The starting design is a 63-residue minibinder directed at a DUF3558 domain-containing protein from an Actinomycetota bacterium. All structures and binding effects described here are computed, and none has been measured.

Target: MRRTALLGCILLALAACGDGTTGSPSSAATSTTAPAEETTTLPATTLPATTLPATTTTAPPPPDPCDLLTPEEVASATGLEVAEVLPDPPLYCIFDFGPDAGVSLFVAVDDGQGRLAGPEAVFAAYMELLDEGEAEEIDGLGEAALYAPDFRGLAVDAGGGRLIALGVNGGRRSLADPRDALVQLAATALERL

Starting binder: DNEEEVKRQLRGMGYTDIKILKVIEQPNFTVYLVDYVADGKKYRSFFALDKNGILRMVISKEL

Folding the sequences together gives this model.
């Protein structure tokens, strides 16, 4: 991978974000606790007051990016066994192929909060690459999709204000040309938004 | 103005030899194509500066 040494945007952003929950816990003093919901499956933490599920079409948060692809799907598309899946919430999931391969694949989902700089920022960058002949459009993938080979990165406008980004980090002996694998995986991830 | 802020943030990350090559204005953010050195290696990366002044890397390659 040619981008091995840098705090790639993924890595840097993830590290910088910490876990966004910085303040989450503080406490409970509720030892005599009460209710349960402190951690439960119950809605209090995850469901709005309506508690009606579900099938939402508007406002819901994006899916967990690790739920968009399985290690088996990643292995089938890349030809590399996944050694470890590294969730990096809230935006990223990293599929590490182990030290012998020396590369990893990420999938990220824009959460509408601008942490991936929003779909328009990512596409503005890729459109510049396209104008310079350093990216190509991928037809039939989402509403628009651009692949930048030198960056080994794919960005897909999934519609509805959502972006998926996929890419490969690490050395160049594996996945030097991951275009078709990333396109296949992006199509799979799009079905699960 | 915003270019100096971008350079200042990148210097705070430890990057050196920072050169902004392109500026792509958008309605709610600005994208910068930047050459720089990190850990002794040269990179070219796109960064986006949002309206709250937060700079995020979009995509990167080693030169």

The binder lays its four-stranded sheet against the target's helical stretch from Glu120 to Glu132. Its last strand also reaches the target's Asp150 and Phe151, and a few side chains meet the target's Leu6.

Each step edits the parent, the best design so far. Edited residues always belong to the binder, and the residues they touch to the target.

Step 1 makes V31A and F46R. Val31, in strand 2, rests on Ala121, and Phe46, in strand 3, on Ala125, Glu128 and Leu129. Is the variant an improvement or a regression?

Result: A predicted regression. No reliable pose emerges. Shrinking one hydrophobic side chain and charging another probably weakens the sheet's grip on the helix.

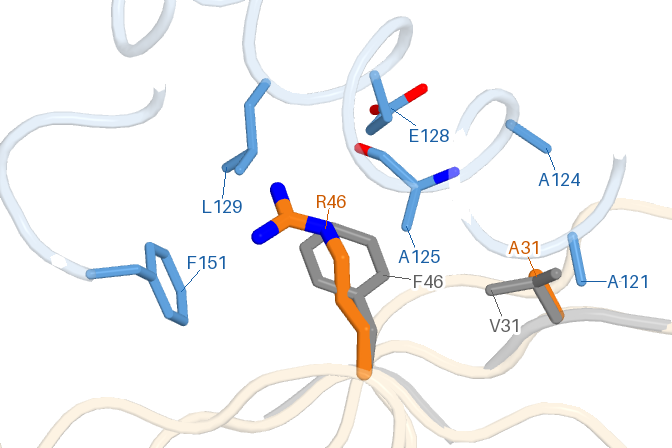
V31A and F46R overlaid on the parent's pose near Ala121, Ala125 and Leu129, with old side chains gray, new ones orange and target residues blue. Here and below, any dashes link polar atoms that lie close in one sampled model; the description keeps to bonds found in a majority of the models.

Step 2 makes M57A and I59Y in strand 4. Met57 touches Leu6, and Ile59 sits against Tyr126 and Phe151. Good or bad for binding?

Result: Bad, as modelled. Ala57 only grazes Leu14. Tyr59 adds Phe106, Val122, Gly153 and Gly167 and hydrogen-bonds to the Leu166 backbone. The pose moves, so these extra contacts may come at the cost of crowding.

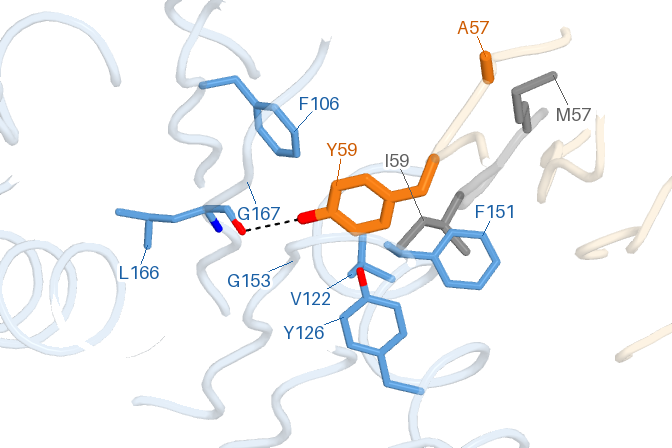
I59Y and M57A with Phe106, Tyr126, Phe151 and Leu166.

Step 3 makes R56L and S60A in strand 4. Arg56 brushes Gly114, Arg115 and Ala117, and Ser60 brushes Leu6 and Phe151. How is the bound state affected?

Result: Its predicted stability is about the same. Leu56 settles on Leu116, while Ala60 still skims Phe151. Both positions seem peripheral.

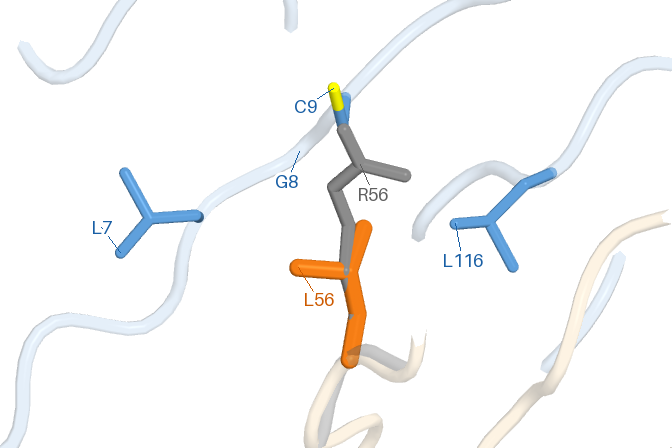
R56L near Leu7 and Leu116, with the old binder overlaid on the new pose.

Step 4 makes K22R and E62D. Lys22, in strand 1, forms salt bridges with Glu128 and Glu132, while Glu62, in strand 4, has no lasting contact. Tighter or looser binding?

Result: Neither, by prediction. Arg22 keeps both bridges and Asp62 stays free. Either positive side chain appears to suit this acidic pair.

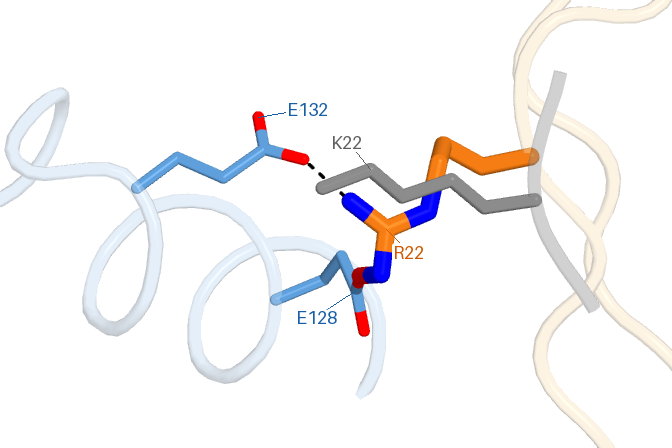
K22R with Glu128 and Glu132.

Step 5 pairs K22R, at the same salt bridges, with Y15F, in a loop where Tyr15 grazes Leu6. Does this sacrifice binding strength?

Result: No, predicted strength is preserved. Arg22 again bridges both glutamates, Phe15 loses touch, and the binder's Tyr43 picks up the target's Leu7. The tyrosine hydroxyl at 15 seems dispensable.

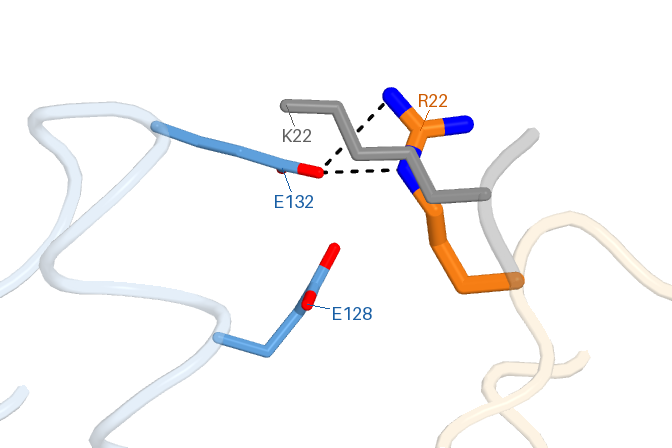
K22R beside Glu128 and Glu132.

Step 6 makes V58I and K61M in strand 4. Val58 rests on Val122. Lys61 lies against Asp150 and Phe151, forming a salt bridge with the aspartate. An improvement or a regression?

Result: A predicted improvement, and this variant becomes the parent. Ile58 covers Ala121 as well as Val122. Met61 keeps both neighbours without the bridge. Better nonpolar packing may outweigh the lost charge pair, though neither edit can be credited alone.

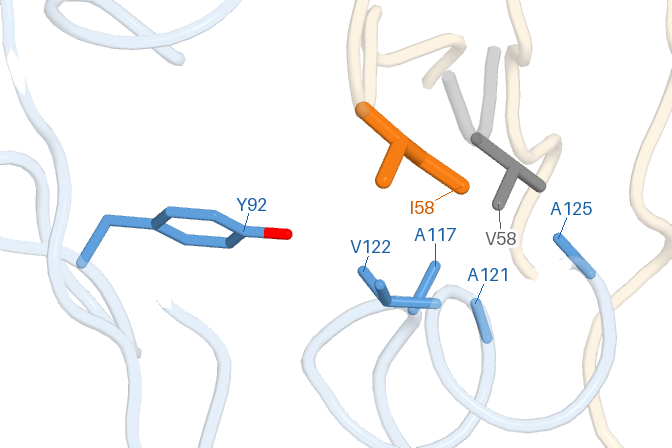
V58I with Ala121, Val122 and Ala125.

Step 7 makes K22L and D39E. Lys22 bridges Glu128 and Glu132, and the loop residue Asp39 skims Met1 and Arg2. Good or bad for binding?

Result: Bad, in the prediction. Leu22 hardly reaches the glutamates, and Glu39 has no stable partner. The binder gains packing on the target's Leu116 and Ala117, but its Asn28 loses a hydrogen bond to the target's Gly114 backbone. Since arginine was tolerated at 22, the missing positive charge is the likely cause.

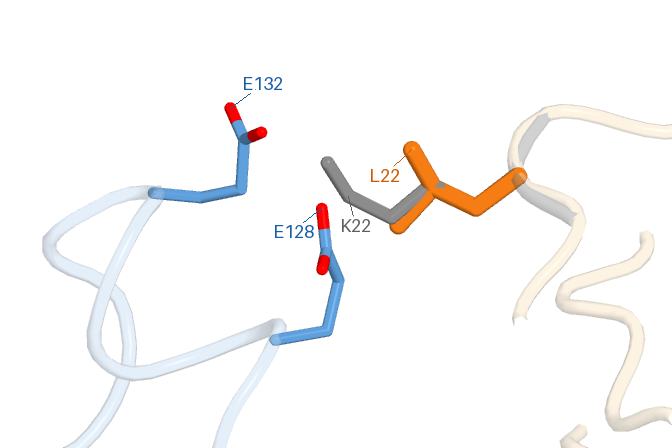
K22L near Glu128 and Glu132, with the old binder overlaid on the new pose.

Step 8 makes R8K in the helix and Y43R in strand 3. Neither residue holds a steady contact in this parent. What happens to the bound state?

Result: It is essentially unaltered in the model. Lys8 stays clear and Arg43 only brushes Leu6, probably too lightly to matter.

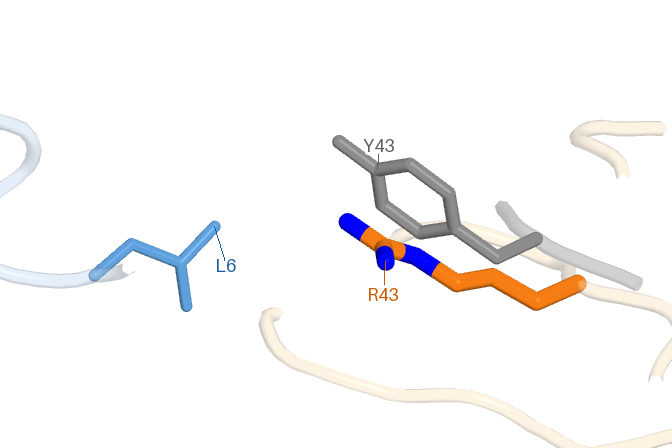
Y43R near Leu6.

Step 9 makes R44Q and I58V. Arg44, in strand 3, lies on Phe151, and Ile58 on Ala121 and Val122. Tighter or looser?

Result: Looser, by prediction. Gln44 hardly touches Phe151, while Val58 keeps both partners with one carbon fewer. The loss could reflect less cover on the aromatic ring, a less snug fit on the helix, or both.

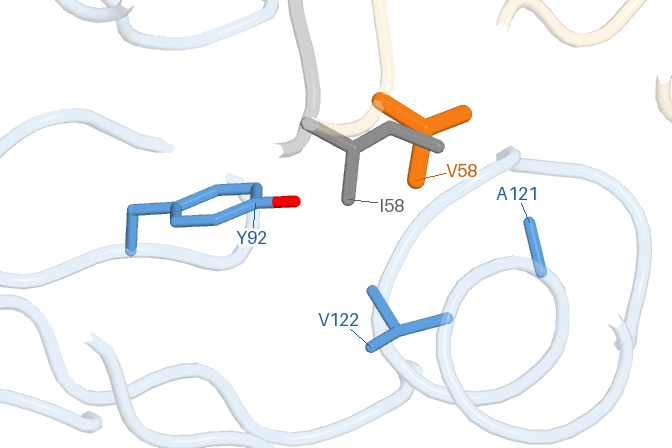
I58V with Tyr92, Ala121 and Val122.

Step 10 makes F46E and I59F. In this parent Phe46 covers Ala125, Leu129 and Phe151, and Ile59 meets Phe106, Tyr126 and Phe151. Is binding strength sacrificed?

Result: Yes, predicted strength falls sharply, and no dependable pose is found. As in step 1, a charge replaces the ring at 46, probably a poor match for this nonpolar patch. Added bulk at 59 may compound the damage.

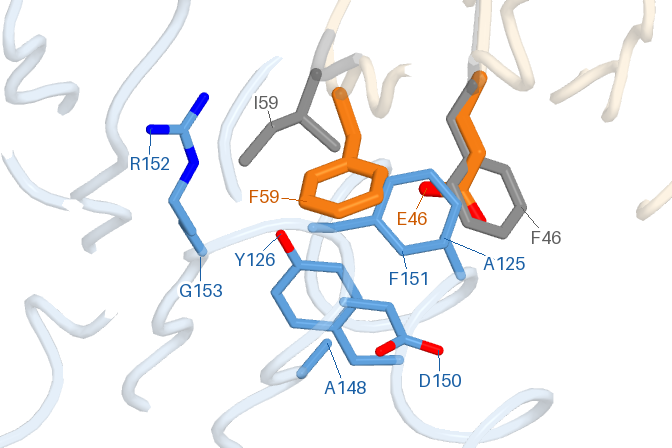
F46E and I59F overlaid on the parent's pose near Ala125, Tyr126 and Phe151.

Step 11 makes P27D and G40D, at two loop positions with no persistent target contact. An improvement or a regression?

Result: Neither; it is predicted to perform on par. Neither aspartate finds a partner, so the added charges presumably face solvent.

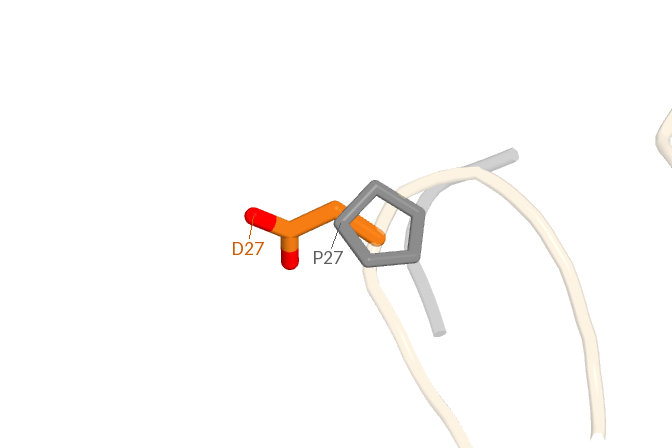
P27D, with no target residue near enough to draw.

Step 12 makes R8H and A48V. Arg8 is away from the interface, and Ala48, in strand 3, grazes Ala117 and Ala121. Good or bad for binding?

Result: Neither, as computed. His8 remains free, and Val48 presses on both alanines. However, the binder's Asn28 lets go of the target's Gly114, and its Ile59 of the target's Tyr126, so gains and losses may cancel.

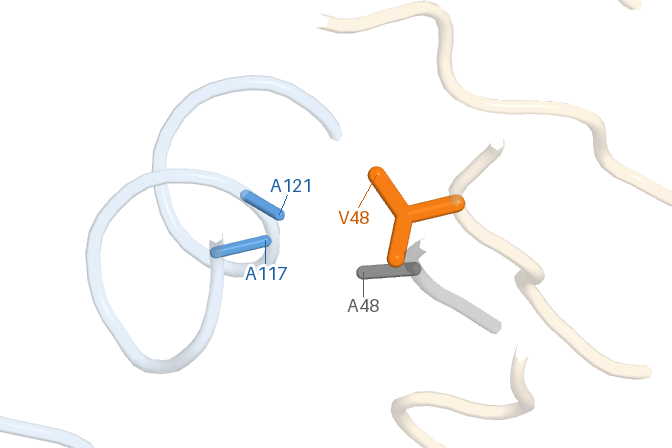
A48V with Ala117 and Ala121.

Step 13 makes A38M in strand 2 and Y43I in strand 3, where neither residue steadily touches the target. How does the bound state respond?

Result: Its predicted stability hardly changes. Neither replacement engages the target, so the altered nonpolar surface apparently goes unused.

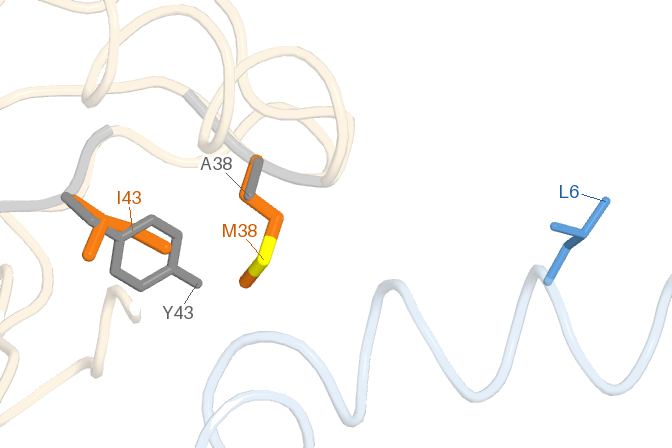
A38M and Y43I, with Leu6.

Step 14 makes F46W and I59W. Phe46 rests on Ala125, Leu129 and Phe151, and Ile59 on Phe106, Tyr126 and Phe151. Tighter or looser?

Result: Looser, in the model. Trp46 keeps the same partners. Trp59 adds Val122, Gly153 and Gly167 and hydrogen-bonds to the Phe151 backbone. The binder shifts and gains some packing elsewhere, but its Lys22 loses the bridge to the target's Glu128. Two large rings may force the sheet out of its preferred seat.

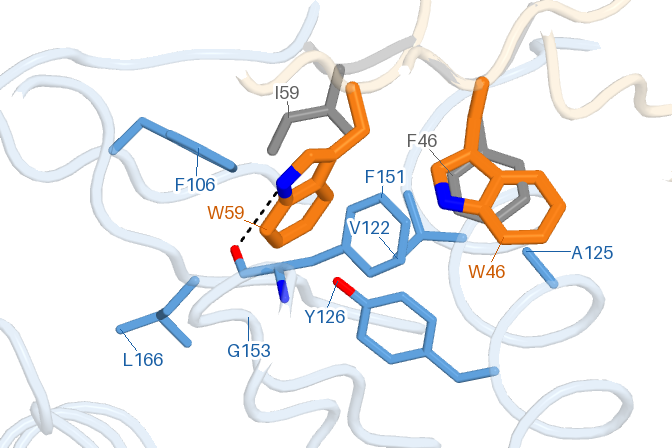
F46W and I59W near Ala125, Tyr126 and Phe151, with the old binder overlaid on the new pose.

Step 15 makes R8Q and A48T. Arg8 has no partner, and Ala48 lightly touches Ala117 and Ala121. Does this cost binding strength?

Result: No, predicted strength holds. Gln8 stays free and Thr48 leans on Ala117, while the binder's Asn28 loses its hydrogen bond to the target's Gly114. Position 48 seems to accept small side chains, polar or not.

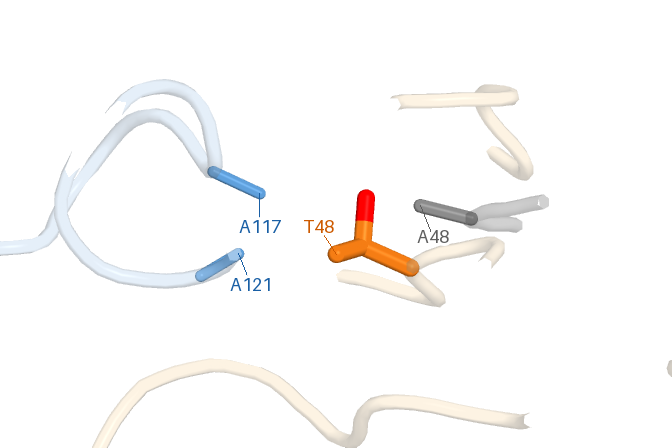
A48T with Ala117 and Ala121.

Step 16 makes M57E and I59A. Met57 has no steady contact in this parent, and Ile59 sits against Phe106, Tyr126 and Phe151. An improvement or a regression?

Result: A large predicted improvement, and this variant becomes the parent. Ala59 keeps Tyr126 and Phe151 but gives up Phe106. Glu57 just brushes Leu7 and Leu11, and the binder's Tyr43 gains the target's Arg3. The contacts alone do not explain the gain. A small residue at 59 may let the sheet seat better, though Glu57 could contribute.

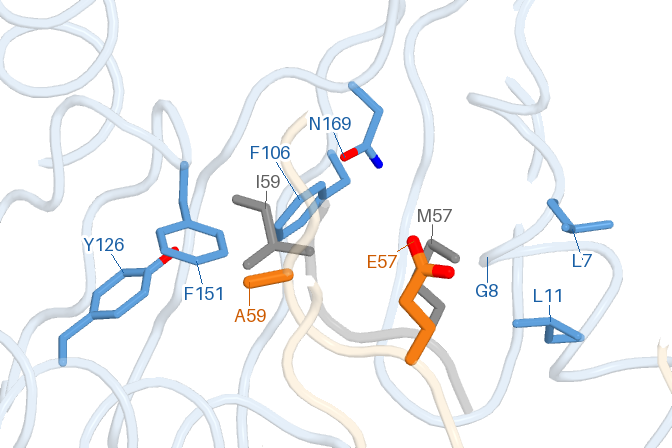
I59A and M57E with Leu7, Leu11, Phe106, Tyr126 and Phe151.

Step 17 makes Q26K and N52E. Gln26, in strand 1, rests on Ala124, and the loop residue Asn52 has no regular partner. Good or bad for binding?

Result: Neither, by prediction. Lys26 only skims Ala124 and Glu52 stays free, suggesting that this edge contact carries little weight.

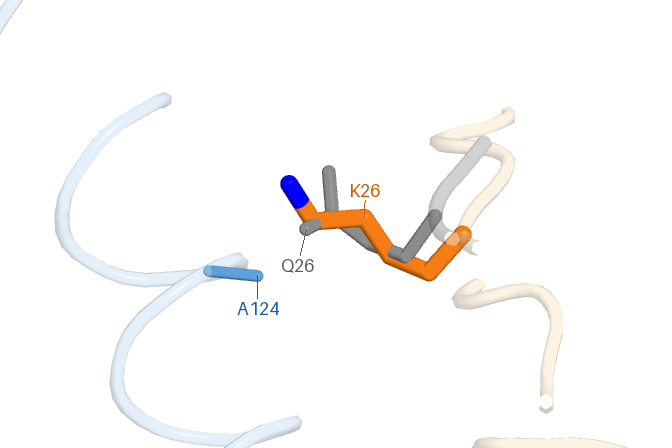
Q26K beside Ala124.

Step 18 makes A59I and M61A. Ala59 touches Tyr126 and Phe151, and Met61 lies on Asp150 and Phe151. What is the effect on the bound state?

Result: It is strongly destabilised in the model. Ile59 regains Phe106 and Ala61 loses Asp150, while the binder's Arg44 comes onto the target's Phe151. Renewed crowding at 59 would fit the earlier steps, but shortening 61 may matter too.

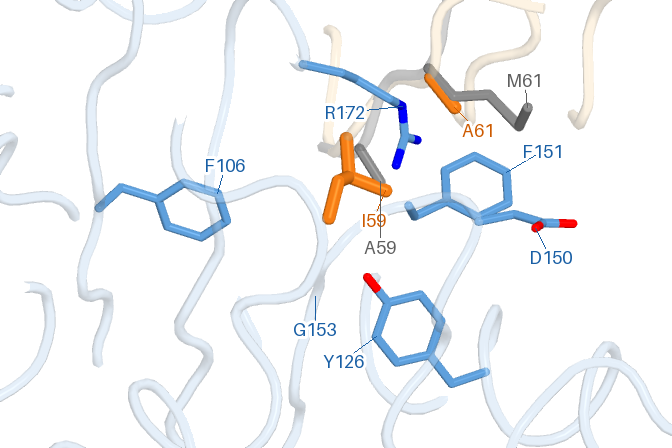
A59I and M61A with Phe106, Tyr126, Asp150 and Phe151.

The best design overall comes from step 16 and carries M57E, V58I, I59A and K61M. It is predicted to bind far better than the start, with a confidently modelled interface.

Final binder: DNEEEVKRQLRGMGYTDIKILKVIEQPNFTVYLVDYVADGKKYRSFFALDKNGILREIASMEL

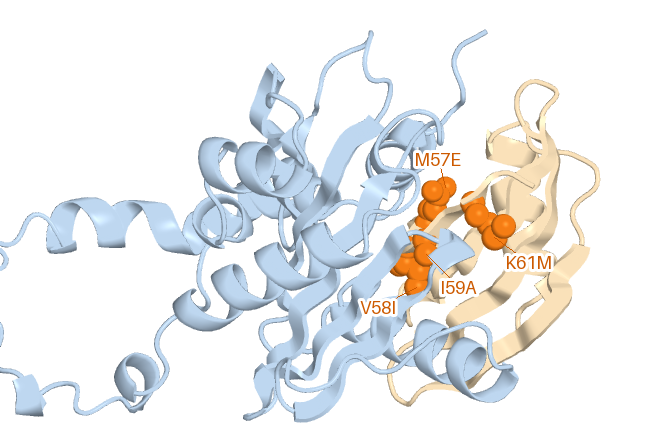
The final complex, with the target pale blue, the binder pale orange and the side chains that differ from the start as orange spheres.

For this target, the predictions favor a largely nonpolar sheet face with a positive charge at its edge. The binder's Phe46 covers the target's Ala125, Leu129 and Phe151, while its Val31 and Ile58 cover the target's Ala121 and, for Ile58, Val122. Binder position 59 appears to want a small residue against the target's Tyr126 and Phe151, and position 61 a long one such as methionine across Asp150 and Phe151. Lysine or arginine at binder position 22 suits the target's Glu128 and Glu132. Because edits came in pairs, these individual preferences are inferences.

The predictions argue against a charge at binder position 46, an aromatic ring at 59 and loss of the positive charge at 22. Changes at peripheral binder positions such as 8, 27, 40 and 43 make little computed difference. Extra contacts are no guarantee either: tyrosine and tryptophan at 59 touch more of the target than alanine does, yet both appear in designs predicted to bind less well.